# Design review: a minibinder against a DUF1307 protein

The target is a DUF1307 domain-containing protein from Massilimicrobiota.

Target sequence: MNKIKKILLAGMTCLLVGCGGVSSTTYTYEDSMTIPSDMIGAQEDVDVSGIEEMTLYYNDEKVDKLADTIEYTFDGEVSDEAKENVKGLLLDSFDTDEKGIVVKDISSSDKIGVSIEIDLTQVDKNNEILQMFNLNASDFNDDNTYPLNTLENALIQAGYEK

Starting binder sequence: MDRPDLMLRFIAAFIWAYLDVASRKGVPVDEIIAKAEAFLERYFEERRAEIEDPEELRAFEEQREESLAEFRRELEEYRREARQ

Co-folded model of the target and the binder:
Amino acid sequence: MNKIKKILLAGMTCLLVGCGGVSSTTYTYEDSMTIPSDMIGAQEDVDVSGIEEMTLYYNDEKVDKLADTIEYTFDGEVSDEAKENVKGLLLDSFDTDEKGIVVKDISSSDKIGVSIEIDLTQVDKNNEILQMFNLNASDFNDDNTYPLNTLENALIQAGYEK
Amino acid sequence: MDRPDLMLRFIAAFIWAYLDVASRKGVPVDEIIAKAEAFLERYFEERRAEIEDPEELRAFEEQREESLAEFRRELEEYRREARQ
Repeated sequence: MNKIKKILLAGMTCLLVGCGGVSSTTYTYEDSMTIPSDMIGAQEDVDVSGIEEMTLYYNDEKVDKLADTIEYTFDGEVSDEAKENVKGLLLDSFDTDEKGIVVKDISSSDKIGVSIEIDLTQVDKNNEILQMFNLNASDFNDDNTYPLNTLENALIQAGYEK
Repeated sequence: MDRPDLMLRFIAAFIWAYLDVASRKGVPVDEIIAKAEAFLERYFEERRAEIEDPEELRAFEEQREESLAEFRRELEEYRREARQ
């Protein structure tokens, strides 16, 4: 069986499982900075690169779910203790009792990462935590979905790329 | 014109991680705080230099002032607790 048949079967398997008609689009933002060596006990300054991927799930131009992944990669020697401390504080910054928000640690040996899923139909649109995701309570539709065009424009204006 | 807070979020977590490690190594609290503040100021100065549009610069300066004020409040609380 050649590689082409294996690729087609994988795609057909997803369709056969009935993944549903949910539409999605992903916006990405990347940035970087340098950490001074004397703040991390290193021989050289360490570069940190970050990437954020915001996935909007929508039907009929209405967003009902967001998935946001944030990952930071160190280019240099950083202790496991320092990485673990930063990871814990990053996860704590999303700590909430809000229904509809799920936060997961997606870190690996070389990356600190967090995944945030938000079911917009279950959140209180007035909860301040939503400001972290460029959502305005006044823009929510009556059914607690969010207009796709409004959110996409906000992300583009903030510098995200599709 | 809000910039994404990707690196500011990292910086916030990193500064508190630095405070924890440096404190356990016995670095004087005033030295720890001075280093954290200098790091924040350097970050904002470097980012300011990349901005040419006046409207973007005003938005950046507002974000900078708010972020620095919040961090300084947290650092001063840290200093007070360290003296007890």

All structures and outcomes here are computed, not measured in experiments.

## Round 1: Met7Ser

Met7, on the binder's first helix, lies against target strand residues Asp31, Ser32, Met33, Val48 and Tyr72. With serine, predicted binding is far weaker, and the starting design remains the parent, the best so far. The variant cannot be placed reliably on the target, probably because serine is too short and polar to cover this patch.

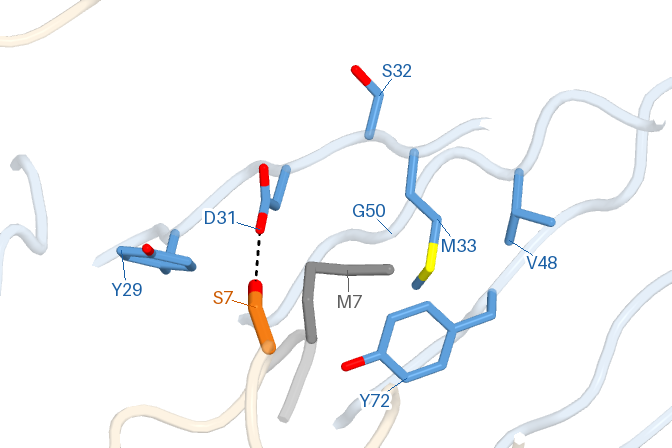
Met7Ser, with the old side chain gray, the new one orange and target residues, including Met33, Val48 and Tyr72, blue. Dashes in these pictures mark polar contacts in a single prediction; the discussion ignores those that don't recur across predictions.

## Round 2: Asp20Asn

Asp20, further along helix 1, only grazes target Asn85. The substitution is expected to help, and the variant becomes the parent. Asn20 just brushes target Leu89, while binder Phe39 gains contact with target Ile35 and binder Tyr43 with target Met33. That distant packing may contribute, but the local contacts do not explain the gain.

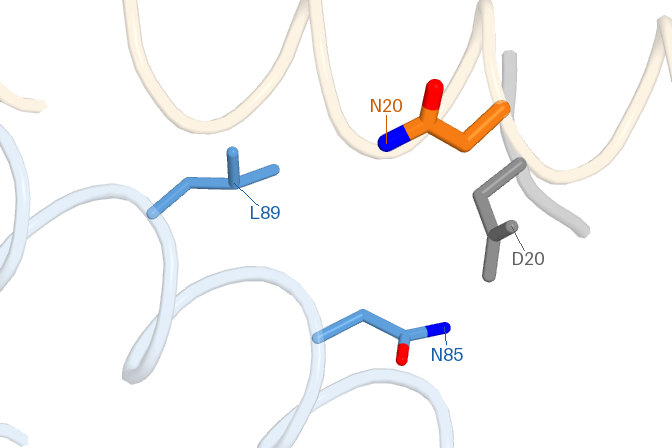
Asp20Asn beside target Asn85 and Leu89.

## Round 3: Asn20Glu/Lys35Arg

Binder Asn20 skims target Leu89, and Lys35 on helix 2 forms a salt bridge with target Asp38 and rests on Met39. Predicted binding is about the same, so the parent stays. Glu20 grazes target Asn85. Arg35 keeps the lysine's contacts and adds target Pro36, suggesting that either positive side chain suits this site.

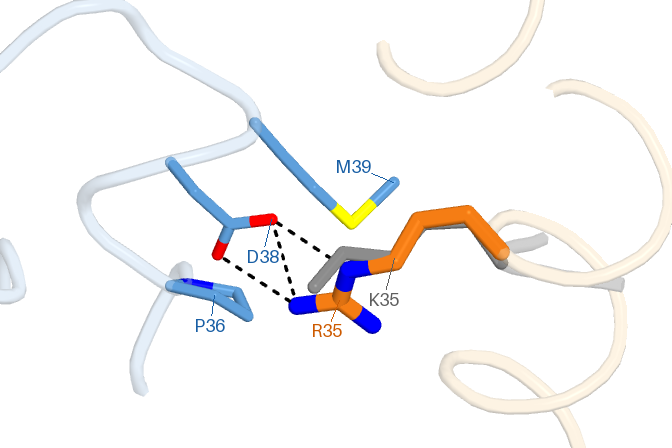
Lys35Arg with target Pro36, Asp38 and Met39.

## Round 4: Phe14Trp

Phe14, in the middle of helix 1, sits against target Ile35, Met39 and Ile40. The variant is predicted to bind worse and is dropped. Tryptophan reaches target Phe74, Val78, Ala82 and Val86 but leaves Met39, and binder Lys35 loses target Asp38 and Met39. The larger ring may fit only by displacing its neighbours.

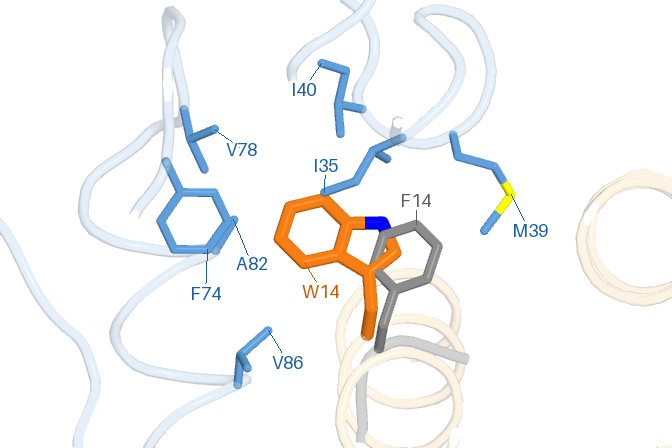
Phe14Trp among target Ile35, Met39, Ile40, Phe74 and Val86.

## Round 5: Met7Gln

Binder Met7 covers the target strand from Asp31 to Met33, along with Val48 and Tyr72. By the model, glutamine makes the design far less likely to bind, and methionine stays. The binder shifts: Gln7 hydrogen-bonds to target Tyr29, Arg9 pairs with target Glu52 and Asp68, and binder Leu6 loses target Tyr29, Gly50 and Ile51. Glutamine is close to methionine in length, so the position appears to need nonpolar character.

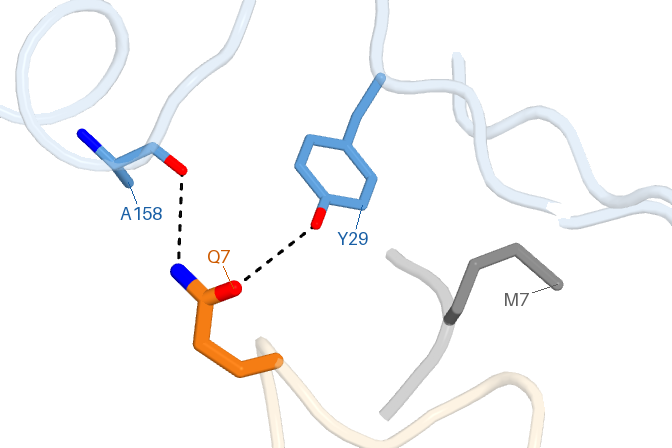
Met7Gln near target Tyr29 and Ala158, with the old binder laid onto the new pose.

## Round 6: Pro4Asn/Trp16Phe

Pro4, in the loop before helix 1, has no steady target contact in this parent, and Trp16 on that helix leans on target Leu89. Predicted binding is stronger, and both substitutions are carried forward.

Asn4 lies against target Tyr29 and Tyr160, hydrogen-bonds to Glu52 and Tyr160, and makes a backbone-to-backbone hydrogen bond with Ala158. Binder Phe16 keeps target Leu89. The new bonds plausibly anchor the loop, though this round alone cannot separate the two substitutions.

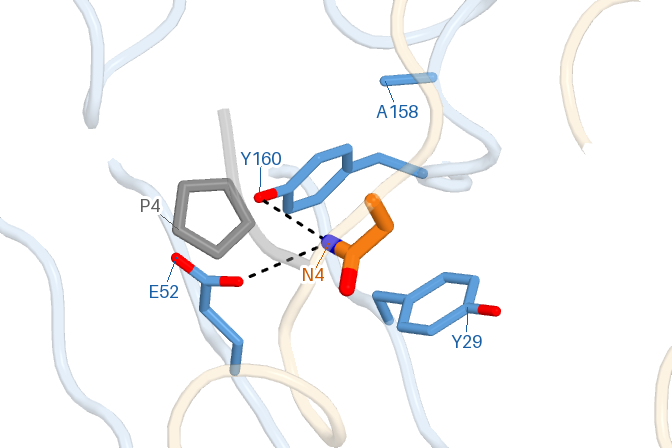
Pro4Asn with target Tyr29, Glu52, Ala158 and Tyr160, the old binder superposed on the new pose.

## Round 7: Phe14Leu/Tyr18Lys

Both helix 1 rings touch target Met39, and Phe14 also meets target Ile35 and Ile40. The pair is expected to hurt greatly and is not kept. Leu14 retains those contacts and adds target Val86. Lys18 trades target Met39 for a hydrogen bond to the Asp38 backbone, and binder Lys35 also leaves Met39. Uncovering that methionine may be the cost, but neither substitution is tested alone.

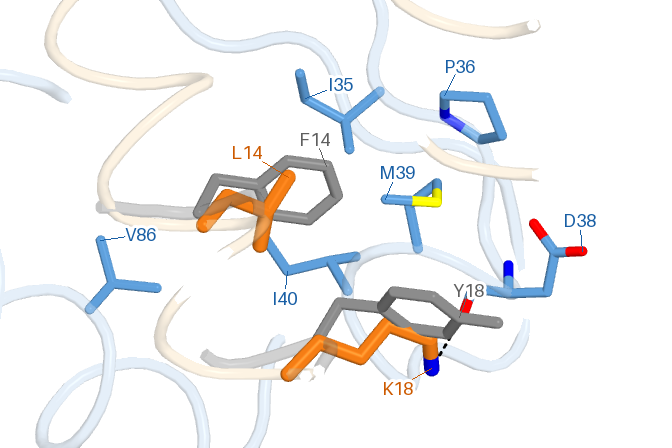
Phe14Leu/Tyr18Lys with target Ile35, Asp38, Met39, Ile40 and Val86.

## Round 8: Ala17Ser

Ala17 on helix 1 fits against Asn85 and Val86 of a target helix. Serine weakens predicted binding, so alanine remains. Ser17 hydrogen-bonds to target Asn85 but leaves Val86, and binder Phe16 loses target Leu89. In a snug site, the new bond probably does not repay the cost of removing water from the hydroxyl.

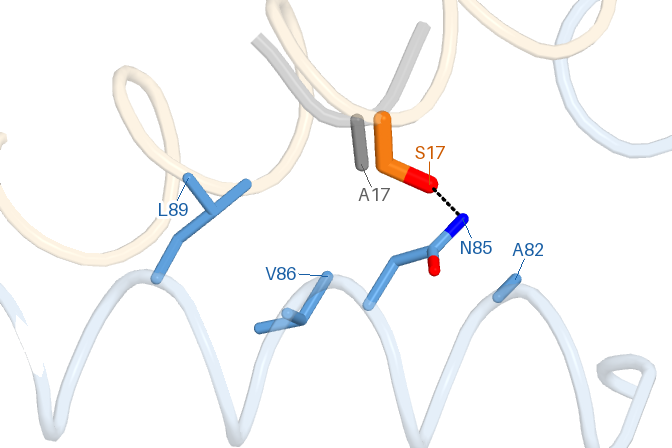
Ala17Ser facing target Ala82, Asn85, Val86 and Leu89.

## Round 9: Asn20Glu/Ala36Ser

Binder Asn20 brushes target Leu89, and Ala36 on helix 2 just reaches target Met39. This variant is predicted to bind worse and is set aside. Glu20 has no steady contact, Ser36 still grazes target Met39, and binder Arg42 engages target Thr34 and Pro36. These contacts neither explain the loss nor show which substitution causes it.

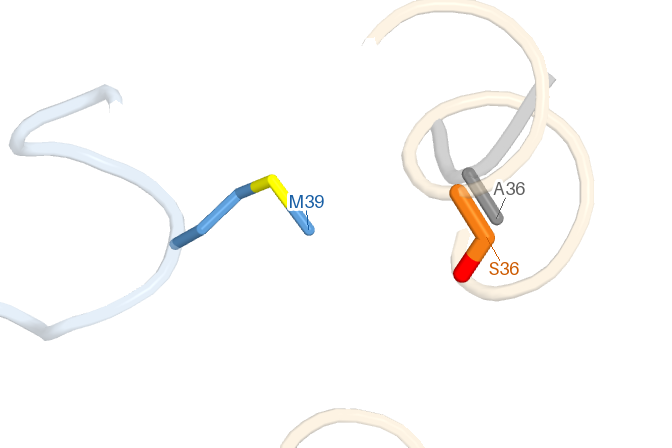
Ala36Ser next to target Met39.

## Round 10: Asn4Pro

Asn4 ties the binder's loop to target Glu52, Ala158 and Tyr160 through hydrogen bonds. Restoring proline is expected to hurt, and Asn4 stays. Proline rests against target Tyr29, Ala158 and Tyr160 but makes none of those bonds, having neither a polar side chain nor a backbone NH. Because binder Phe16 is unchanged, this isolates a benefit from asparagine, probably its hydrogen bonding.

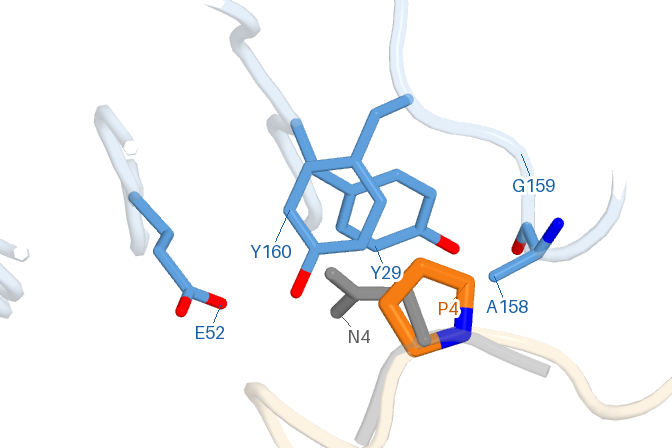
Asn4Pro with target Tyr29, Glu52, Ala158 and Tyr160.

## Round 11: Leu6Glu

Leu6, early in helix 1, nestles among target Tyr29, Glu30, Gly50, Ile51 and Tyr72, and its backbone hydrogen-bonds to Tyr72. Predicted binding is much weaker with glutamate, and the parent stands. No reliable bound arrangement emerges. Burying a negative charge here, near target Glu52 and Asp68, is a likely cause.

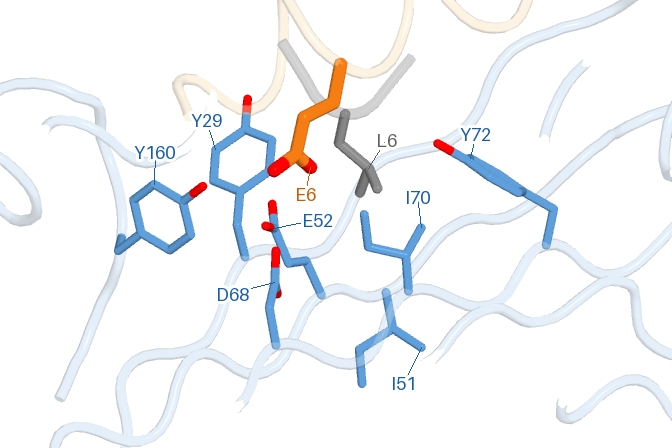
Leu6Glu laid onto the parent's pose, among target Tyr29, Ile51, Glu52, Asp68 and Tyr72.

## Round 12: Arg42Ser

Arg42 on helix 2 makes only glancing contact with target Pro36. Predicted binding hardly changes, and the substitution is not adopted. Ser42 has no steady contact, which suggests that the arginine adds little at this edge.

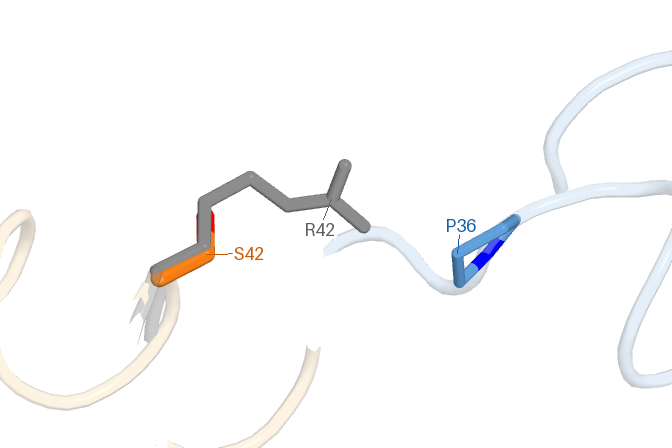
Arg42Ser near target Pro36.

## Round 13: Val21Ile/Glu52Thr

Val21 on helix 1 grazes target Asn85, while the binder's own Glu52, in a loop, has no steady contact. The variant is predicted to bind about as well as the parent, which stays. Ile21 meets target Glu81, Ala82 and Asn85, and binder Asn20 hydrogen-bonds to that same Asn85. Binder Thr52 finds no partner. The added contacts may be too exposed to matter.

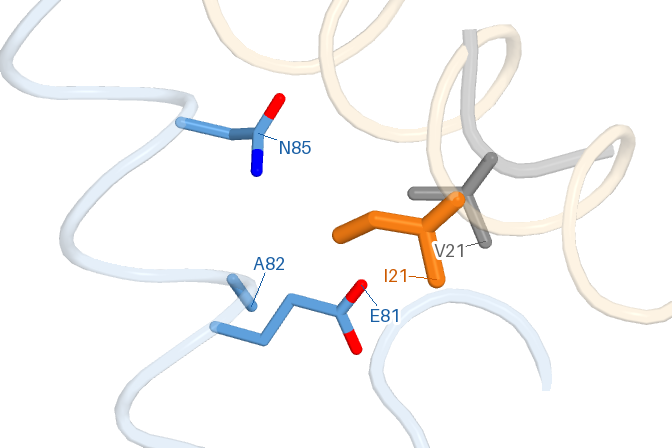
Val21Ile with target Glu81, Ala82 and Asn85.

## Round 14: Phe14Val/Lys35Arg

Binder Phe14 contacts target Ile35, Met39 and Ile40, and binder Lys35 contacts target Asp38 and Met39. The pair is expected to make little difference and is not retained. Val14 touches target Met39 and Val86, while Arg35 preserves the salt bridge and packing. Unless arginine masks a loss, position 14 seems not to need a ring, which casts suspicion on Tyr18Lys in round 7.

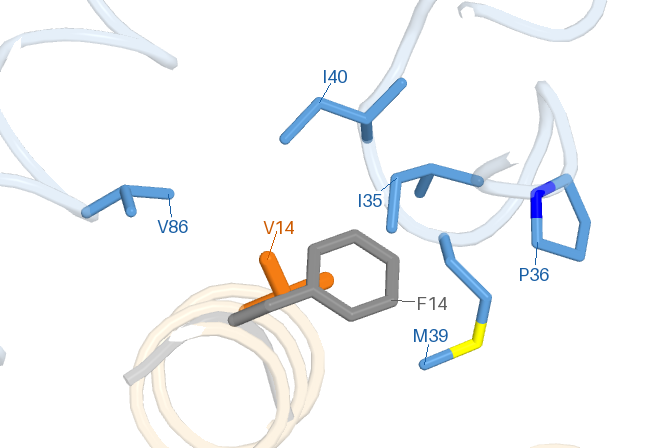
Phe14Val among target Ile35, Met39, Ile40 and Val86.

## Round 15: Asp2Ser

Asp2, in the binder's opening loop, lightly touches target Gln157 and Ala158. Serine leaves predicted binding essentially level, so the parent is kept. Ser2 rests on target Ala154 instead, apparently exchanging one marginal interaction for another.

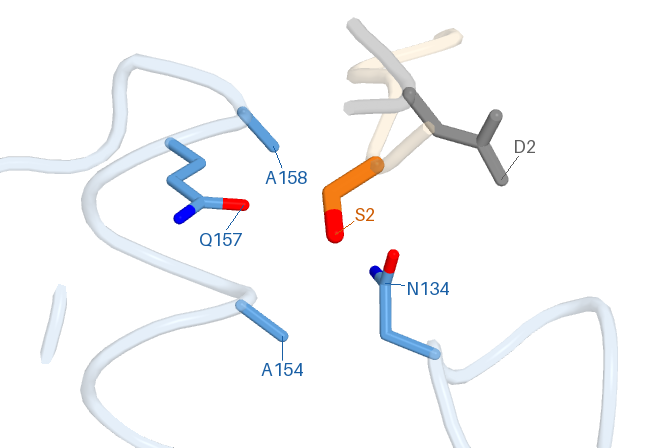
Asp2Ser near target Ala154, Gln157 and Ala158.

## Round 16: Arg42Tyr

Binder Arg42 sits at the interface rim, just reaching target Pro36. With tyrosine the design is far less likely to bind, by the model, and arginine stays. Tyr42 lies on target Met33, Thr34, Pro36 and Met39 and hydrogen-bonds to the Thr34 backbone. However, binder Leu6, Arg9 and Ala13 lose target Glu30, Ile70 and Leu89, respectively. Since serine is tolerated here, the rigid ring may be acting as a wedge that unseats helix 1.

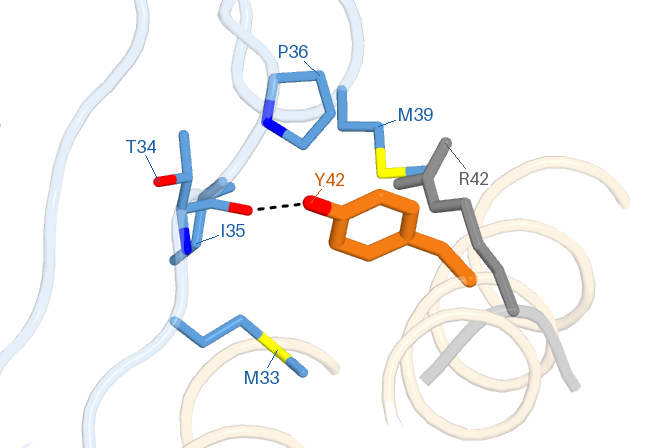
Arg42Tyr with target Met33, Thr34, Pro36 and Met39.

## The final design

The best design comes from round 6 and carries Pro4Asn/Trp16Phe/Asp20Asn. It is predicted to bind better than the start, with a confidently modelled interface.

Final binder sequence: MDRNDLMLRFIAAFIFAYLNVASRKGVPVDEIIAKAEAFLERYFEERRAEIEDPEELRAFEEQREESLAEFRRELEEYRREARQ

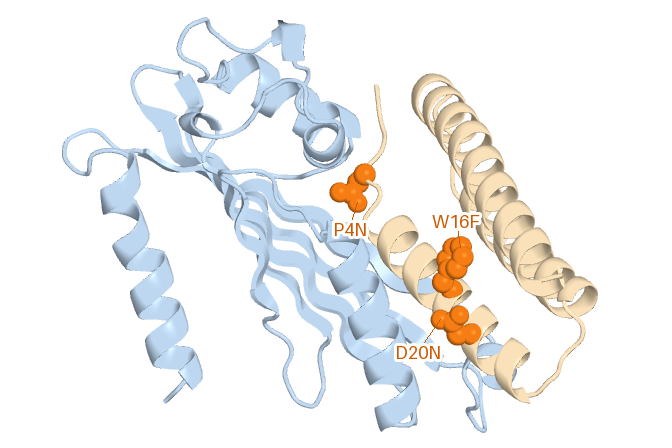
The final complex, with the target pale blue, the binder pale orange and side chains that differ from the start as orange spheres.

## What this target wants

The predictions favor a nonpolar face on binder helix 1. Leu6 and Met7 cover the target's strands, position 14 seems to want a hydrophobic residue smaller than tryptophan, and position 17 prefers alanine to serine. Binder Phe10, Ile11, Ala13 and Phe39 also supply packing, and Arg47 pairs with target Asp31, although these positions are untested.

Around that core, the model favors binder Asn4 for its hydrogen bonds and asparagine over aspartate at position 20. Lysine or arginine at binder position 35 serves target Asp38, and binder Tyr18 is probably worth keeping over target Met39.

The changes to avoid are polar or charged residues at binder positions 6 and 7, tryptophan at 14 and tyrosine at 42. Extra contacts are not expected to help when they come at the expense of existing packing.